# Fitting a minibinder to a bacterial YhcG N-terminal domain

This site on a bacterial YhcG N-terminal domain-containing protein mixes aromatic and aliphatic side chains with charges of both signs. A binder has to cover the nonpolar surface of its helices while leaving the charged groups paired or exposed to water.

Target sequence: MIKNEISAAGNLIQIIIQSRQNALKKVNEELIQMYWKVGEYLSTESTKVSFGDAYIDTVAEEVQNAFPGIKGFNRRGLYRMKKFYETYADDVFYVH

Starting minibinder, 91 residues: ESPFEKLKRAMREEFSVAKKLYFVYLTIKILRGDDDEEEDIKFEKFLEKHKNDDKALKEYVTKKYNEVKNKKEEPDPIDKLELDYYKDIIQ

In silico complex, binder last:
Amino acid sequence: MIKNEISAAGNLIQIIIQSRQNALKKVNEELIQMYWKVGEYLSTESTKVSFGDAYIDTVAEEVQNAFPGIKGFNRRGLYRMKKFYETYADDVFYVH
Amino acid sequence: ESPFEKLKRAMREEFSVAKKLYFVYLTIKILRGDDDEEEDIKFEKFLEKHKNDDKALKEYVTKKYNEVKNKKEEPDPIDKLELDYYKDIIQ
Repeated sequence: MIKNEISAAGNLIQIIIQSRQNALKKVNEELIQMYWKVGEYLSTESTKVSFGDAYIDTVAEEVQNAFPGIKGFNRRGLYRMKKFYETYADDVFYVH
Repeated sequence: ESPFEKLKRAMREEFSVAKKLYFVYLTIKILRGDDDEEEDIKFEKFLEKHKNDDKALKEYVTKKYNEVKNKKEEPDPIDKLELDYYKDIIQ
């Protein structure tokens, strides 16, 4: 509902808005790709170690120590990342 | 091609509504970083109950889309990503 006529700066402002939104979207997509890699790691480790809440809590603590305040690497987050990878791995690795 | 790009192509070409919705649920919950196992269990049961009921799933998505779109707070980048995913499911 913008009443203003198209101006010389109007196109530039839209370019800036779109570019900023695209950049933020790409950051979120990179985070999702990182979560995929973490999920792959956890899934692989679950075949090698005594996997469970104690292991996951240790990983969560170590990640928090390395990156204080990091979001999403609590117990539920790590299990979700593992579940994410395991649920969709076939769609990435098998030809579709 | 990255795993995420492969997933986006699979979602566009192969995923059921249920599979698309679970993808969105997991990714948004991971990005938000909440710690609510009971919500995850409840959602997974809902999804299993309706996995072949595309109408019920799309109604759920439409409700969620409107909730996110109409909230009073400024939409953040995760909100915008969520809305984009929901639009893809509804169409």

All structures and binding outcomes here come from computational prediction, not measurement. Each candidate makes one substitution in the baseline, the best design so far.

## 1. I30V

Carrying I30V, the binder is predicted to bind far worse than the baseline. Binder I30, on helix 2, rests against target Y35, R80 and M81. Valine is just one carbon smaller, yet no reliable pose emerges, suggesting that this spot needs close filling.

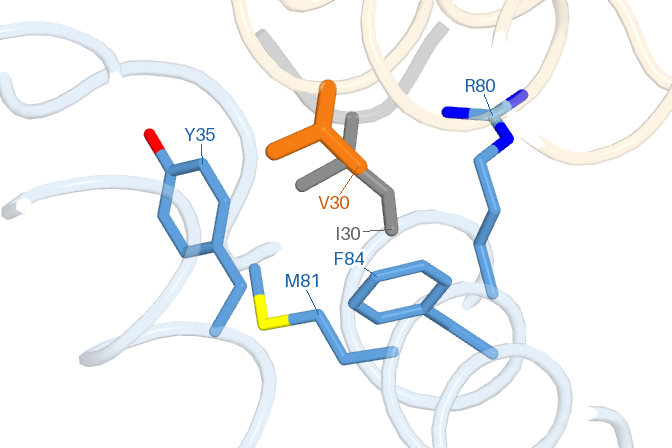
I30V, with the old side chain gray, the new one orange, and target Y35, R80, M81 and F84 blue. Throughout, dashed lines are the polar contacts of just the one model drawn; the text follows the consensus of the predictions, so the two can differ.

## 2. Y22R

For the binder carrying Y22R, predicted association is on par with the baseline. The helix 2 tyrosine lies against target K83 and T87, whereas arginine only grazes T87 and Y88. Binder E44 picks up target K83, perhaps compensating. Tyrosine stays.

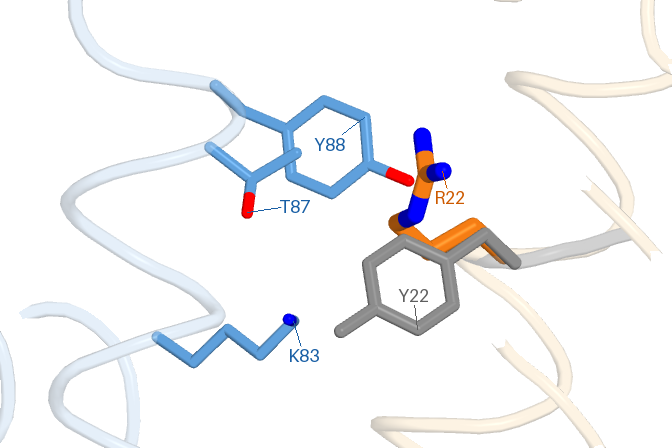
Y22R beside target K83, T87 and Y88.

## 3. I30W

The I30W variant shows a loss in predicted binding. Tryptophan keeps target Y35 but exchanges R80 and M81 for F84, while binder T27 loses target I32 and F84. With both smaller and larger replacements faring worse, isoleucine's shape appears to matter.

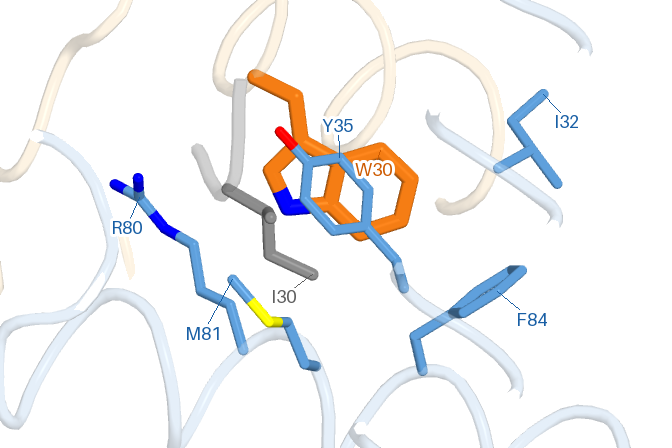
I30W among target I32, Y35, R80, M81 and F84.

## 4. S2H

With S2H, the binder is expected to bind like the baseline. Either side chain at this N-terminal loop position merely brushes target Q33, so serine stays.

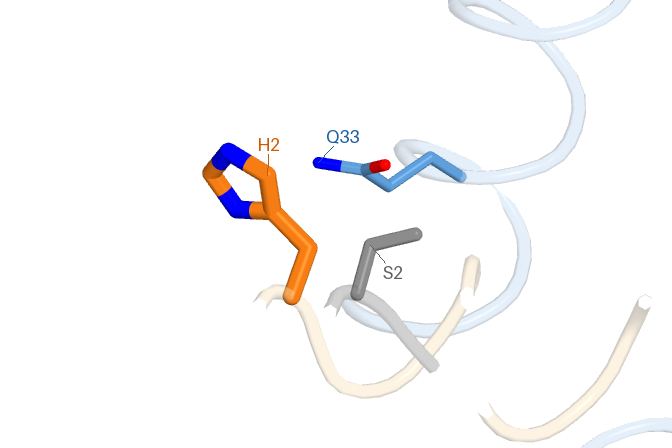
S2H near target Q33.

## 5. F4Y

With F4Y, modelled association is favored over the baseline. Both rings sit on helix 1 against target E29, I32 and Q33. Elsewhere, binder F23 gains target I32 and binder Y85 hydrogen-bonds to target N28, although some other packing is lost. The benefit may therefore be indirect. F4Y is carried forward.

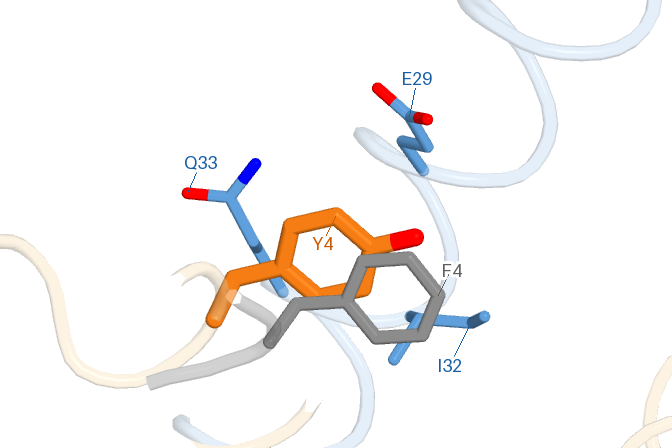
F4Y against target E29, I32 and Q33.

## 6. F23Y

For F23Y, the computed result is a large loss in binding. This helix 2 residue keeps target F84 and Y88 but loses I32, and the binder's hydrogen bonds to target N74 and N28 disappear. The added hydroxyl is plausibly costly to bury in such nonpolar surroundings.

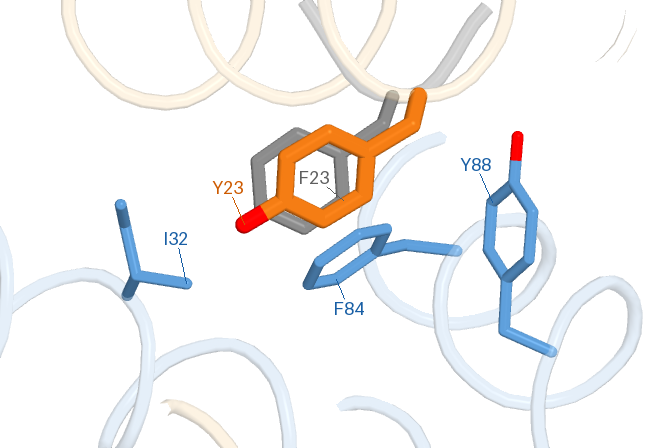
F23Y among target I32, F84 and Y88.

## 7. E14G

Carrying E14G, the binder is predicted to match the baseline. Neither residue at this helix 1 position holds a lasting target contact, which may explain the tolerance. Glycine is not adopted.

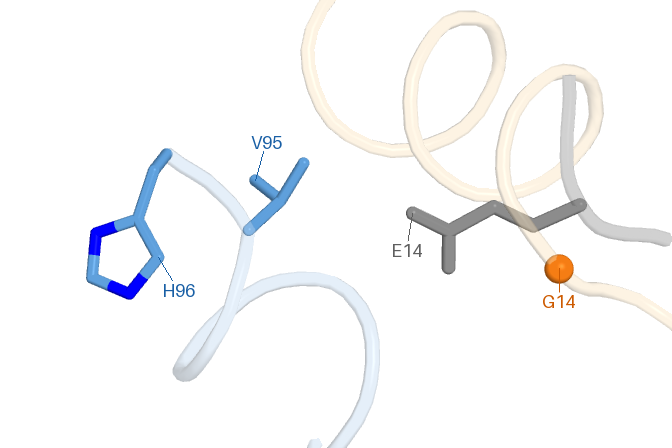
E14G with target V95 and H96.

## 8. K19L

For the K19L candidate, predicted association is strongly disfavored. Binder K19, on helix 2, forms a salt bridge with target D91 and meets Y88 through packing and a backbone hydrogen bond. Leucine cannot pair with a charge and settles against target F84 and Y88. The pose shifts, moving binder Y4 from target E29 and I32 to W36 and K37.

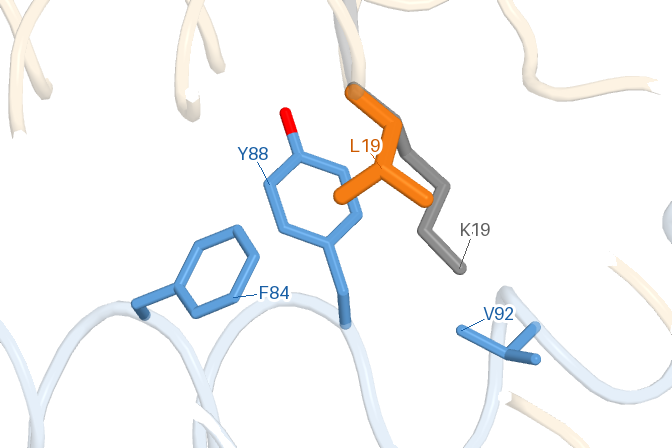
K19L with target F84, Y88 and V92, the old binder superimposed on the new pose.

## 9. L7P

L7P brings a loss in modelled binding. Binder L7 nestles against target F84, Y88 and V92, while proline only skims F93. Binder Y4 also loses its contacts, consistent with proline distorting helix 1.

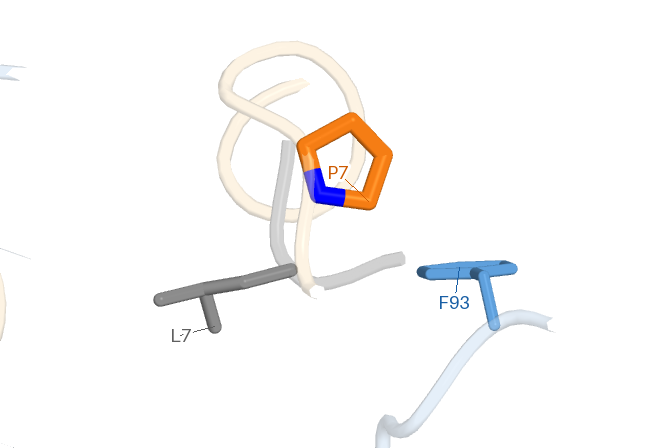
L7P near target F93, the old binder superimposed on the new pose.

## 10. K19T

With K19T, the binder is expected to bind far worse than the baseline, and it cannot be placed with confidence. Threonine, like leucine, lacks the charge to pair with target D91, supporting the inference that this salt bridge helps position helix 2.

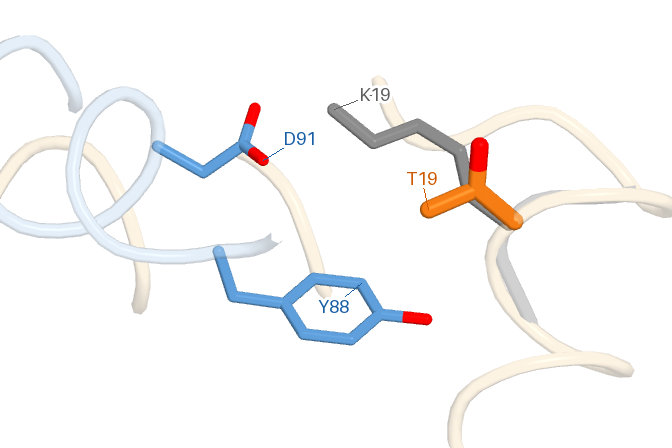
K19T overlaid on the earlier design's pose, with target Y88 and D91.

## 11. D34K

For the binder carrying D34K, computed association is strongly disfavored. Binder D34, in the loop after helix 2, makes a backbone hydrogen bond to target R80; the variant has no dependable pose. Repulsion between lysine and this arginine is a likely cause.

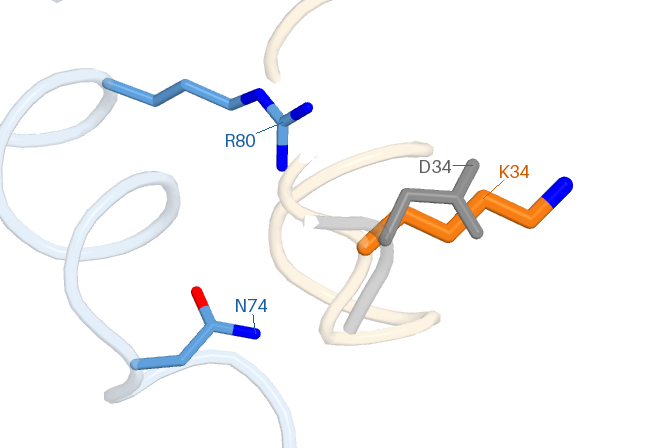
D34K overlaid on the earlier design's pose, with target N74 and R80.

## 12. R9P

The predicted result for R9P is weaker binding than the baseline. Neither side chain steadily engages the target, but binder L7 loses target F84. Proline lacks the amide hydrogen that helices rely on, so it may disturb helix 1.

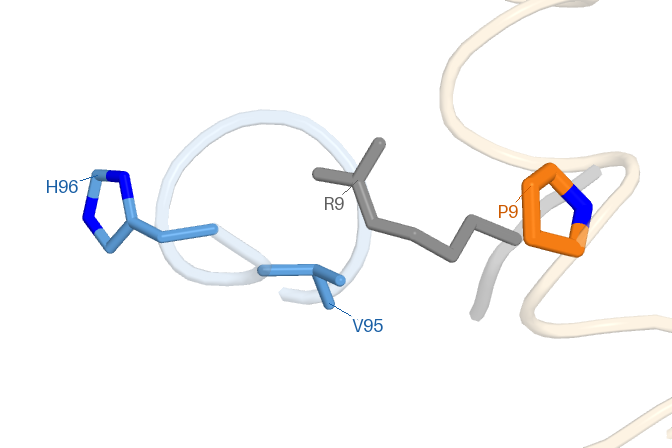
R9P with target V95 and H96.

## 13. L7F

Carrying L7F, the binder is modelled to bind worse than the baseline. Phenylalanine retains target F84, Y88 and V92 and adds W36, while binder D35 loses target R76. These contacts offer no clear explanation, though the ring may be too bulky.

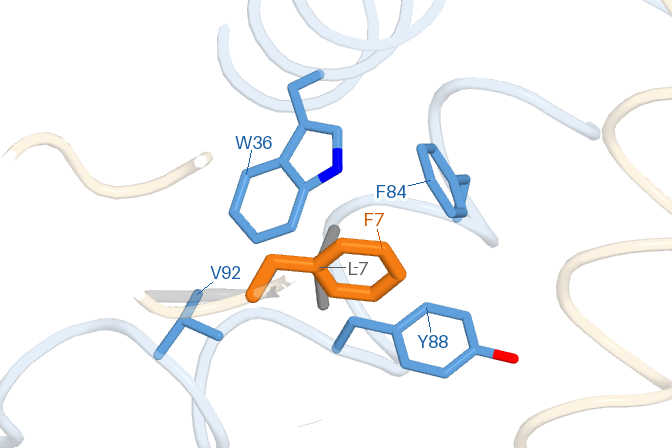
L7F among target W36, F84, Y88 and V92.

## 14. Y4L

With Y4L, predicted association is favored over the baseline. Leucine keeps target E29 and Q33 and gives up I32. Binder K6 gains a hydrogen bond to the backbone of target V92, binder K8 reaches target E29, and binder L7 trades target F84 for W36. The smaller side chain may let helix 1 settle differently. Y4L is carried forward.

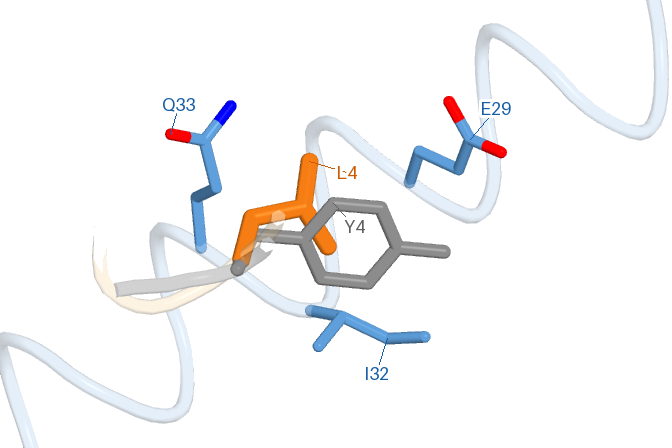
Y4L beside target E29, I32 and Q33.

## 15. F23Y

F23Y, now on the L4 baseline, gives a large loss in predicted binding. Position 23 again loses target I32, and binder G33 again loses its backbone hydrogen bond to target N74. The repeat suggests that the hydroxyl is unwelcome on either background.

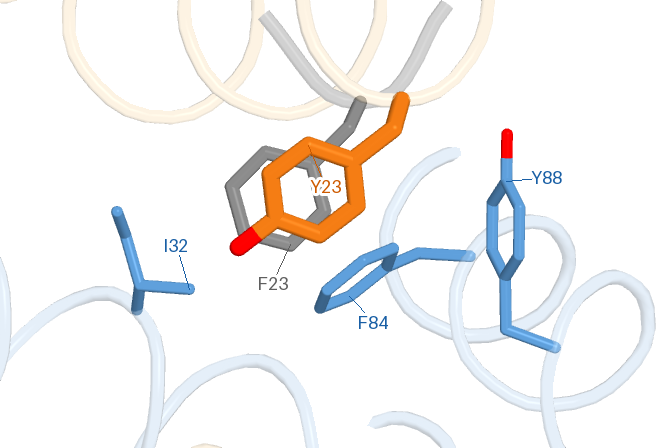
F23Y with target I32, F84 and Y88.

## 16. L31R

Carrying L31R, the binder is predicted to bind better than the baseline. The leucine, late in helix 2, only brushes target N28, L31, Y35 and K71. Arginine lies against target L31, and binder D34 gains packing with target R80, although binder D84 loses its salt bridge to target K25. A polar tip may suit this loosely packed spot. L31R is carried forward.

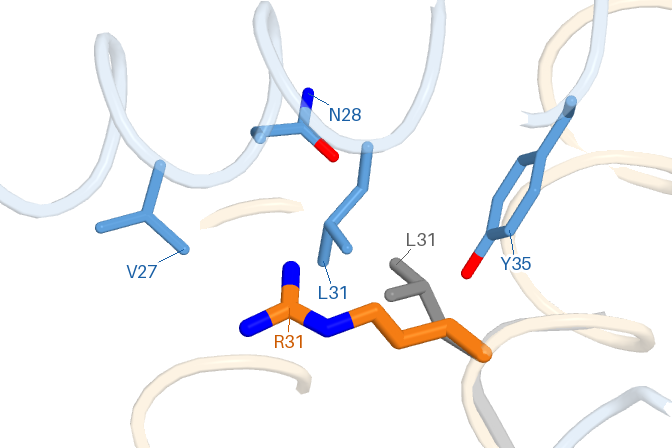
Binder L31R near target V27, N28, L31 and Y35.

## 17. K6F

For the K6F candidate, modelled association is on par with the baseline. This helix 1 position keeps its packing with target V92 and exchanges a hydrogen bond to that residue's backbone for contact with target D91, apparently an even trade. Lysine stays.

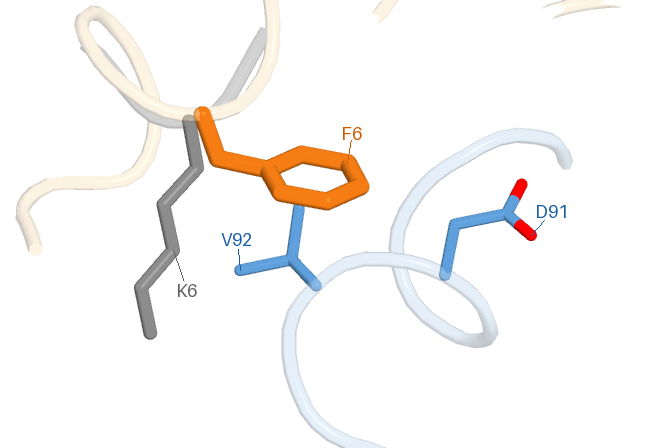
K6F beside target D91 and V92.

## 18. L26W

L26W yields a loss in computed binding. On helix 2, tryptophan keeps target R80 and F84 and adds K83. However, binder Y22 loses target K83, and binder K29 comes close to the like charge of target R80. The large ring probably crowds its neighbors.

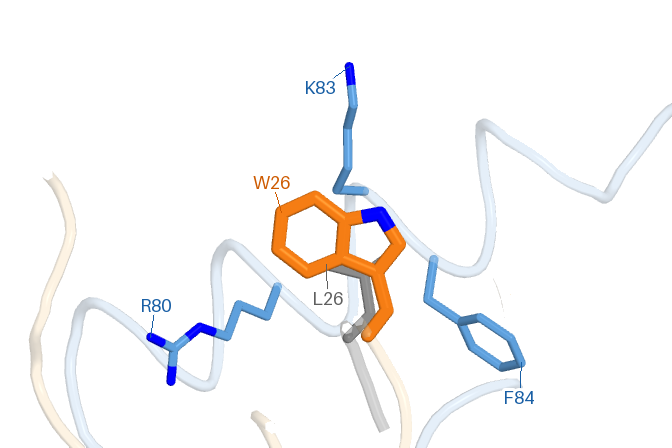
L26W against target R80, K83 and F84.

## 19. R31S

With R31S, the binder is expected to bind like the baseline. Serine replaces packing against target L31 with a hydrogen bond to target Y35. Polarity may thus matter more here than charge or length. Arginine stays.

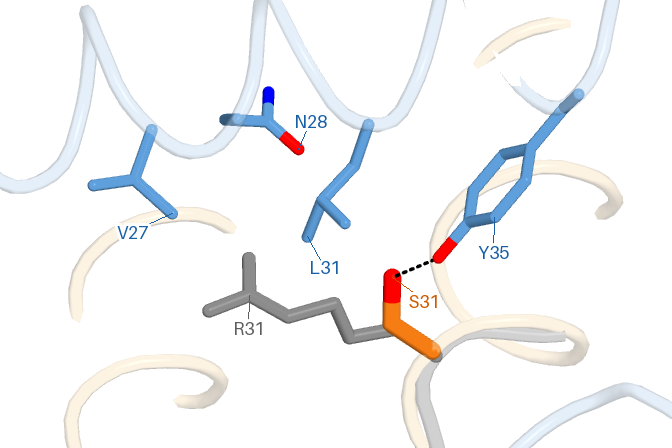
R31S near target V27, N28, L31 and Y35.

## The resulting design

The best design carries F4L/L31R, with position 4 reached by way of tyrosine. It is predicted to bind far better than the start, and its interface is modelled with confidence.

Final sequence: ESPLEKLKRAMREEFSVAKKLYFVYLTIKIRRGDDDEEEDIKFEKFLEKHKNDDKALKEYVTKKYNEVKNKKEEPDPIDKLELDYYKDIIQ

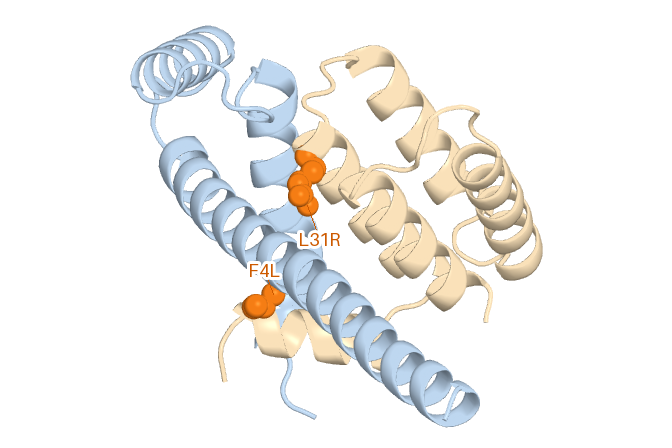
The final complex, with the target pale blue, the binder pale orange, and side chains that differ from the start as orange spheres.

## What this target wants

The predictions favor a closely fitted nonpolar face on binder helix 2: phenylalanine at 23 against target I32, F84 and Y88, leucine at 26 against target R80 and F84, and isoleucine at 30 against target Y35, R80 and M81. On helix 1, leucine fares best among the residues tried at both 4 and 7.

They also favor complementary charges at either end of helix 2. Binder K19 pairs with target D91, and binder D34 with target R80. Binder E37 and D40 add salt bridges to the target's R76 and R80 patch, though neither is tested by substitution. Binder position 31 appears to prefer a polar residue, while 2, 6, 14 and 22 each tolerate the one replacement tried.

The predictions argue against proline within helix 1, a hydroxyl on binder F23, large rings at binder positions 7, 26 or 30, shortening binder I30, removing the charge of binder K19, and reversing that of binder D34.